# Side-chain replacements in a minibinder against a TPM domain-containing protein

The target is a TPM domain-containing protein from Flavobacteriales.

Target sequence: MPKNHLSENEMDTLVKTIHQTEECTSGEIRIHIDTEEAAIPAQKAMNIFHELGMHKTKERNAVLFYVHFHQKYLTIIGDEGIHQWVHQSFWDELHDEMTQKFAQERYFDALNDAVKKTGEQLQKYFPNTENKENELPNELSFS

Starting binder and first baseline: MPLLEPSEWDDARFRAFLGYDKSGEFRLLGAVPAEASDAERAAVRAALEADGYTVEDYQAARTRRWPDR

Every structure and binding outcome here comes from computation, and none has been measured.

## L28H

The binder's loop residue L28 rests against target M46. What is the verdict on L28H?

Unfavorable: predicted binding is far weaker, and the baseline stays. The mutant cannot be placed reliably on the target. Histidine may fit poorly against the greasy methionine.

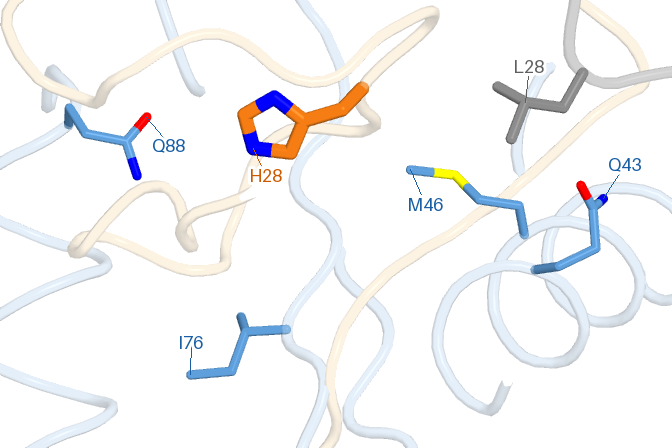
L28H laid onto the baseline pose, with the old side chain gray, the new one orange, and target Q43, M46, I76 and Q88 blue. The close-ups each come from a single predicted structure, whose polar contacts are dashed; the discussion ignores those that don't recur across predictions.

## R65M+W66Q

Binder R65, on strand 3, touches target K72 and Y73 and hydrogen-bonds to the Q71 backbone. Its loop neighbor W66 nestles among target V67, F69, L74, T99 and F102. How does R65M+W66Q compare with the baseline?

It falls far short in predicted affinity and is dropped. No dependable pose emerges. Losing a large ring from a hydrophobic pocket is a plausible cause, though the two replacements cannot be separated.

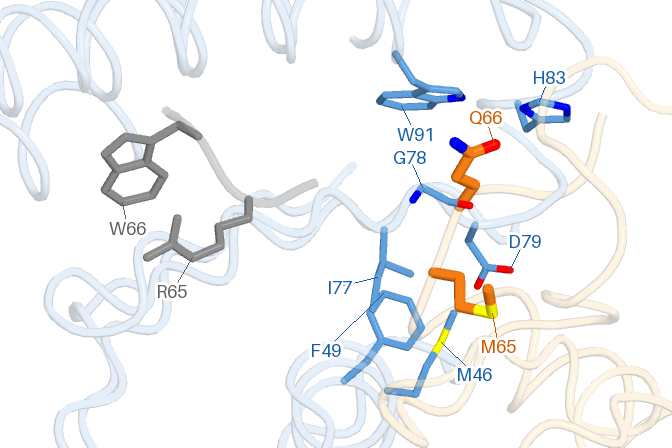
R65M+W66Q laid onto the baseline pose, with target M46, F49, I77, H83 and W91.

## R62K

On strand 3, binder R62 forms a salt bridge with target D92, touches H95 and pairs its backbone with I76. Would switching to R62K improve the binder?

No, the predicted change is lateral, so arginine stays. Lysine keeps these interactions, suggesting that either positive side chain can serve the aspartate.

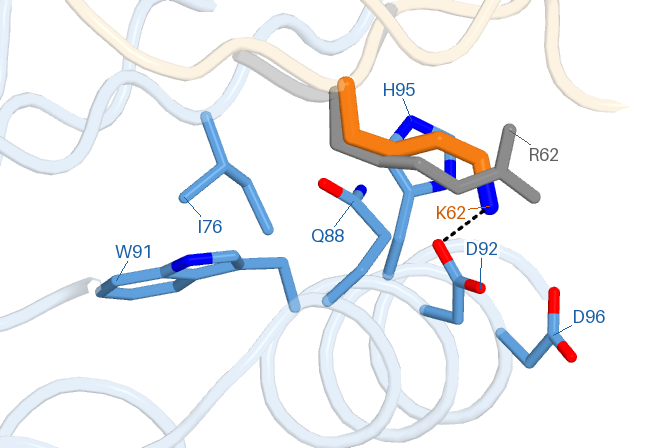
R62K with target I76, D92 and H95.

## Y58E

Binder Y58, also on strand 3, lies against target E80. Does Y58E damage the interface?

No, predicted binding benefits greatly, and this mutant becomes the baseline. Binder A61 gains a backbone hydrogen bond to target Q88, while contacts with target H55 and H83 are lost. Yet the new glutamate sits near the like charge of E80, so the contacts do not readily explain the gain.

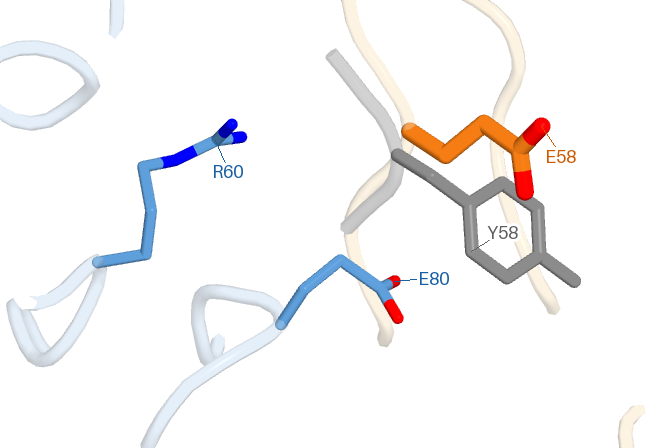
Y58E with target R60 and E80.

## R62L

Binder R62 now touches target W91 as well as D92 and H95. Is R62L harmful or helpful?

Very harmful, the prediction says, so it is discarded. Leucine keeps the backbone bond to target I76 and the H95 contact but cannot form the D92 salt bridge, which probably contributes to the loss.

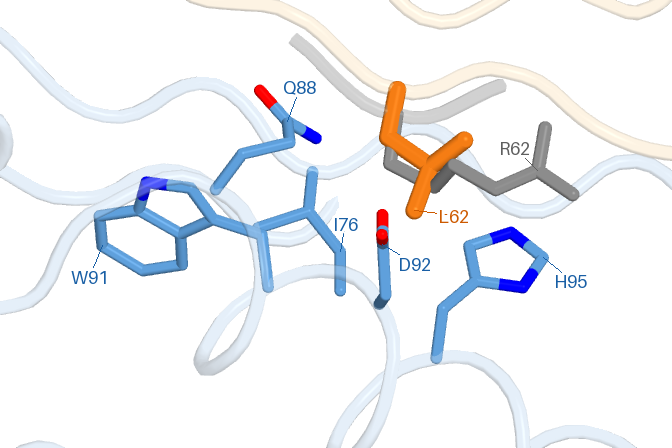
R62L with target I76, W91, D92 and H95.

## R13V

From strand 1, binder R13 touches target Q88 and makes its own salt bridge to D92. How is binding affected by R13V?

Predicted binding drops sharply, and R13 is retained. Valine still touches both target residues, which suggests that the charge matters more than contact alone.

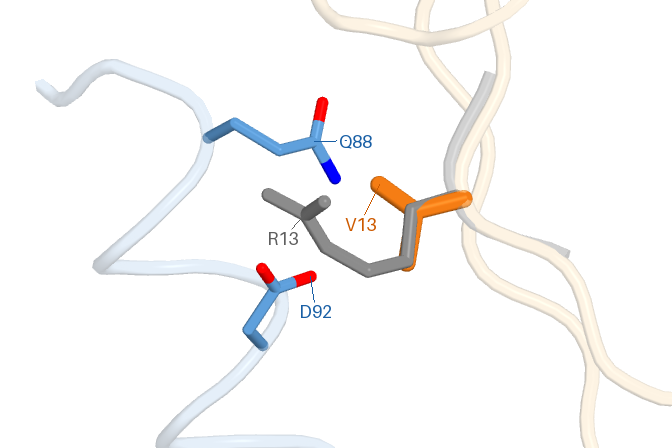
R13V with target Q88 and D92.

## A42E+R62Y

The binder's A42, in helix 1, has no lasting contact with the target, while its R62 pairs with target D92. What is the verdict on A42E+R62Y?

Unfavorable: modelled binding is weaker, and the baseline stands. E42 likewise makes no steady contact. Tyrosine lies against target D92 and H95 without a salt bridge, a likely cost that this pair does not isolate.

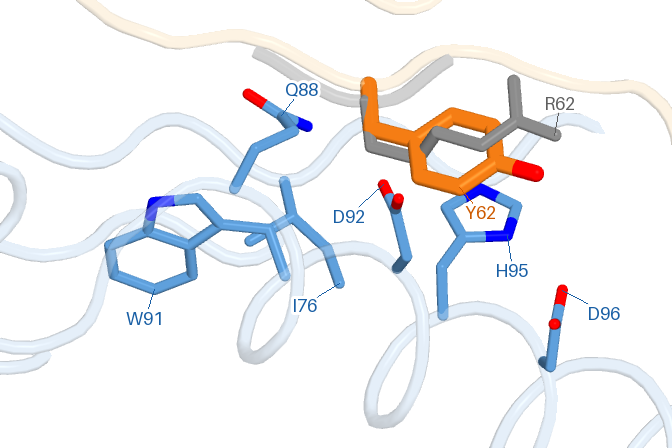
R62Y with target I76, W91, D92 and H95.

## R65E+R69M

Binder R65 leans on target K72 and Y73 and bonds to the Q71 backbone, while the binder's terminal R69 grazes target K72 and A103. How does R65E+R69M measure up to the baseline?

It is predicted to fall well short and is set aside. M69 settles against target A103, and E65 keeps its packing but loses the hydrogen bond. Glutamate's inability to donate that bond may matter, but either replacement could be responsible.

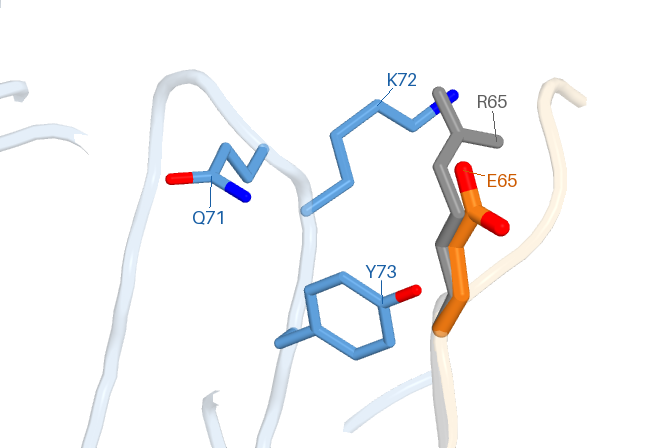
R65E with target Q71, K72 and Y73.

## D10H+Q59A

The binder's loop residue D10 touches target P41 and Y73 and bonds to the target's A42 backbone. Binder Q59, on strand 3, meets target F49 and I77 and hydrogen-bonds to D79. Would adopting D10H+Q59A improve the binder?

Yes, it is a predicted improvement and becomes the baseline. H10 keeps the Y73 contact, A59 only brushes the target, and binder R15 regains target H83. With both old hydrogen bonds gone, the contacts offer no clear explanation.

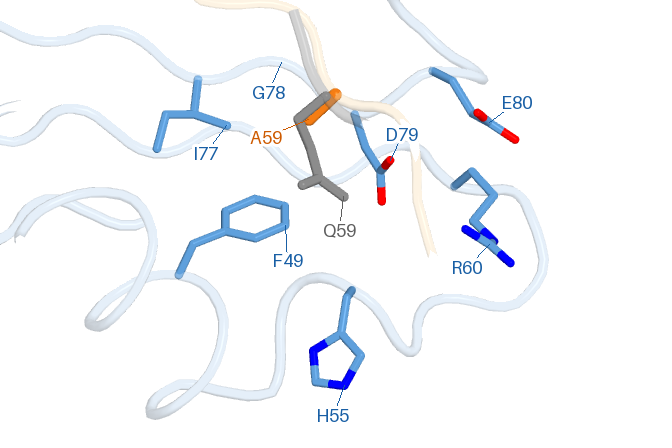
Q59A with target F49, I77, G78 and D79.

## A59V

Binder A59 only skims target I77, G78 and D79. Does A59V damage the interface?

No, binding is expected to hold about level, and alanine stays. Valine packs against target M46, F49, I77 and D79, but the extra contact apparently brings no net benefit.

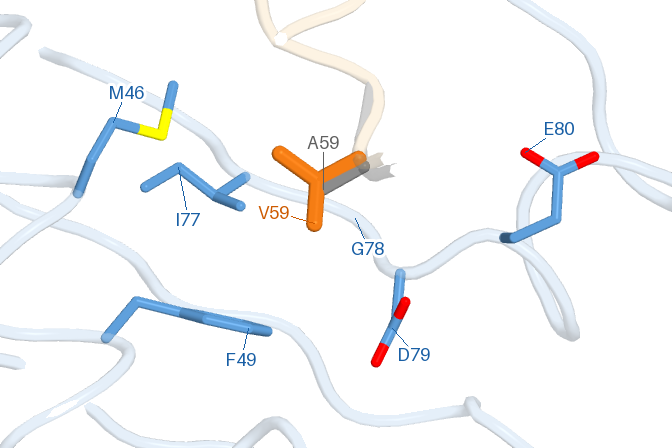
A59V with target M46, F49, I77 and D79.

## H10E+D57V

Binder H10 touches target Y73. On strand 3, binder D57 forms a salt bridge with target R60 but lies near the acidic D79 and E80. Is H10E+D57V harmful or helpful?

Neither, by prediction, so the baseline remains. E10 hardly reaches Y73, and V57 rests on target H55. Relief from repulsion may offset the lost salt bridge.

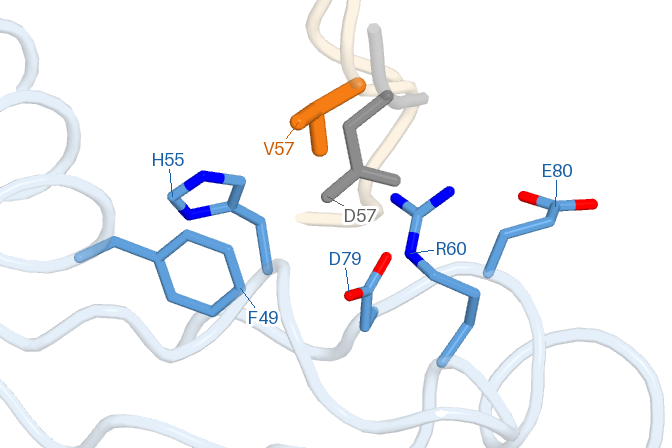
D57V with target H55, R60, D79 and E80.

## P6V+E58R

The binder's loop residue P6 has no persistent target contact, and its E58 sits near target E80. How does P6V+E58R affect binding?

Very negatively in the prediction, and the pair is rejected. V6 reaches target I40, while R58 merely grazes target R60, D79 and E80. Position 58 may prefer an acid, perhaps because target R60 is nearby, but P6V could also contribute.

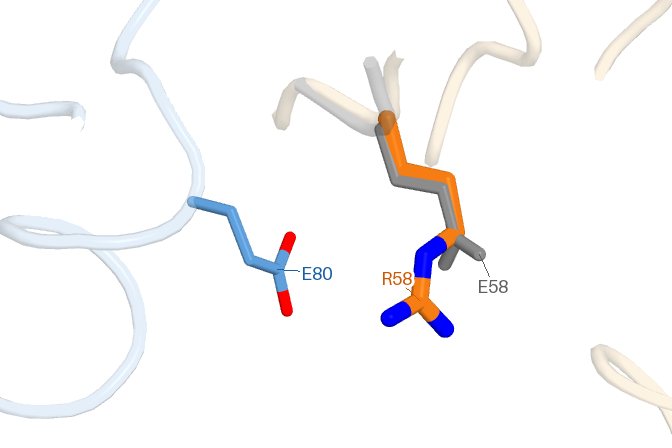
E58R with target E80.

## L28E+R62F

Binder L28 contacts target M46, and binder R62 contacts target W91, D92 and H95. What is the verdict on L28E+R62F?

Indifferent: predicted binding shows no real change, and neither replacement is kept. Phenylalanine touches D92 and H95 without the salt bridge, while E28 hydrogen-bonds to target Q43. That bond, with new packing by binder P6 and W9, may compensate.

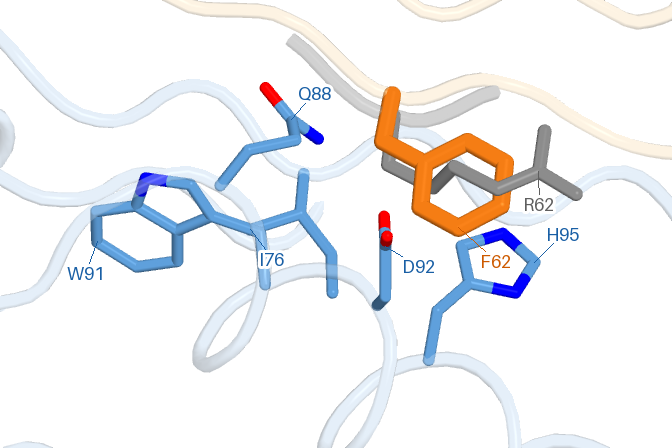
R62F with target I76, W91, D92 and H95.

## L28V+A61V

Binder L28 sits against target M46, while binder A61, on strand 3, bonds through its backbone to target Q88. How does L28V+A61V compare with the baseline?

It comes out ahead in predicted affinity and becomes the baseline. Both valines and binder W9 now touch target M46, and V28 also reaches target Q43. A snugger hydrophobic cluster around the methionine may be the reason, though neither valine can take sole credit.

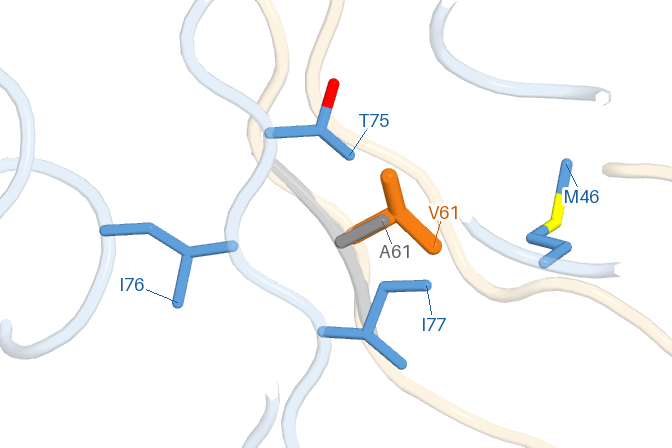
A61V with target M46, T75, I76 and I77.

## R65W

Binder R65 lies along target Y73 and K72, despite sharing the lysine's charge. Would trading the baseline for R65W improve matters?

No, it is a large predicted setback, and arginine stays. The mutant has no trustworthy pose, so a poor fit for the bulky, rigid ring is only a guess.

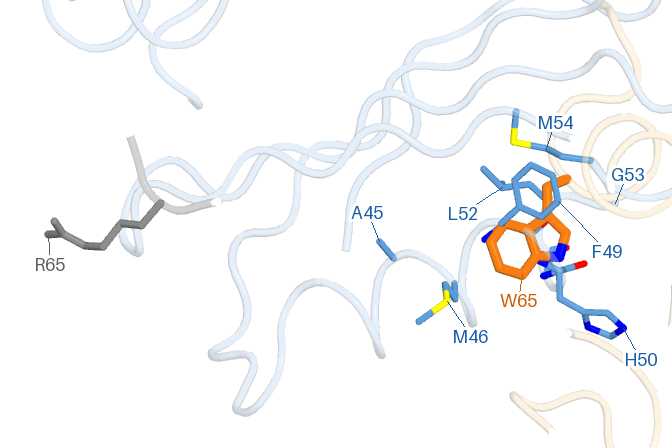
R65W laid onto the baseline pose, with target M46, F49, H50 and M54.

## F14Y+A34Q

Binder F14, on strand 1, touches target M46, and the binder's loop residue A34 touches target Q88. Does F14Y+A34Q damage the interface?

Yes, predicted binding suffers badly, and the baseline is unchanged. Both new residues keep their partners, but binder Y20 loses its hydrogen bond to target H50, and some packing on target I40 and D92 disappears. The added hydroxyl or the longer glutamine may shift the fit.

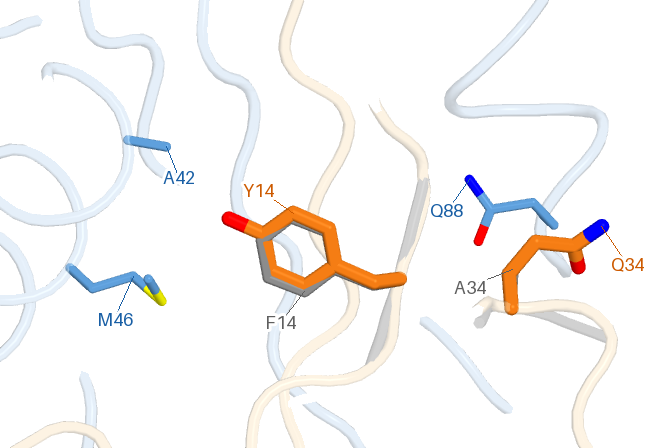
F14Y+A34Q with target A42, M46 and Q88.

## What the target favors

The best design overall carries D10H+L28V+Y58E+Q59A+A61V and is predicted to bind far better than the start, with a confidently modelled interface.

Final binder: MPLLEPSEWHDARFRAFLGYDKSGEFRVLGAVPAEASDAERAAVRAALEADGYTVEDEAAVRTRRWPDR

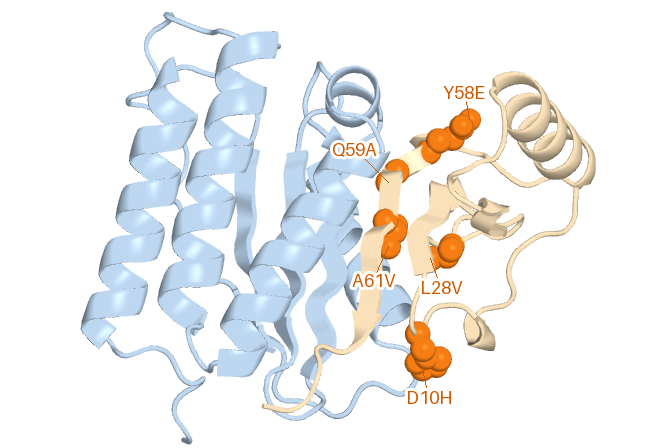
The final complex, with the target pale blue, the binder pale orange and the side chains that differ from the start as orange spheres.

The predictions favor a binder whose positions 60, 62, 64 and 66 pair backbone to backbone with target G78, I76, L74 and K72, with the large ring of W66 filling the pocket beside target F102. They favor positive side chains facing target D92: arginine at binder position 13, and arginine or lysine at 62. Around target M46 they favor hydrophobic packing from binder W9, F14, V28 and V61. Glutamate at binder position 58 is strongly preferred to tyrosine, and H10 with A59 helps as a pair, in both cases for unclear reasons.

On the binder, the predictions argue against histidine at 28, against F14Y+A34Q and P6V+E58R, and against disturbing R65 and W66, since every mutant changed there fares far worse. They also discourage removing the charge at 13 or 62, a loss tolerated here only when R62F comes with L28E.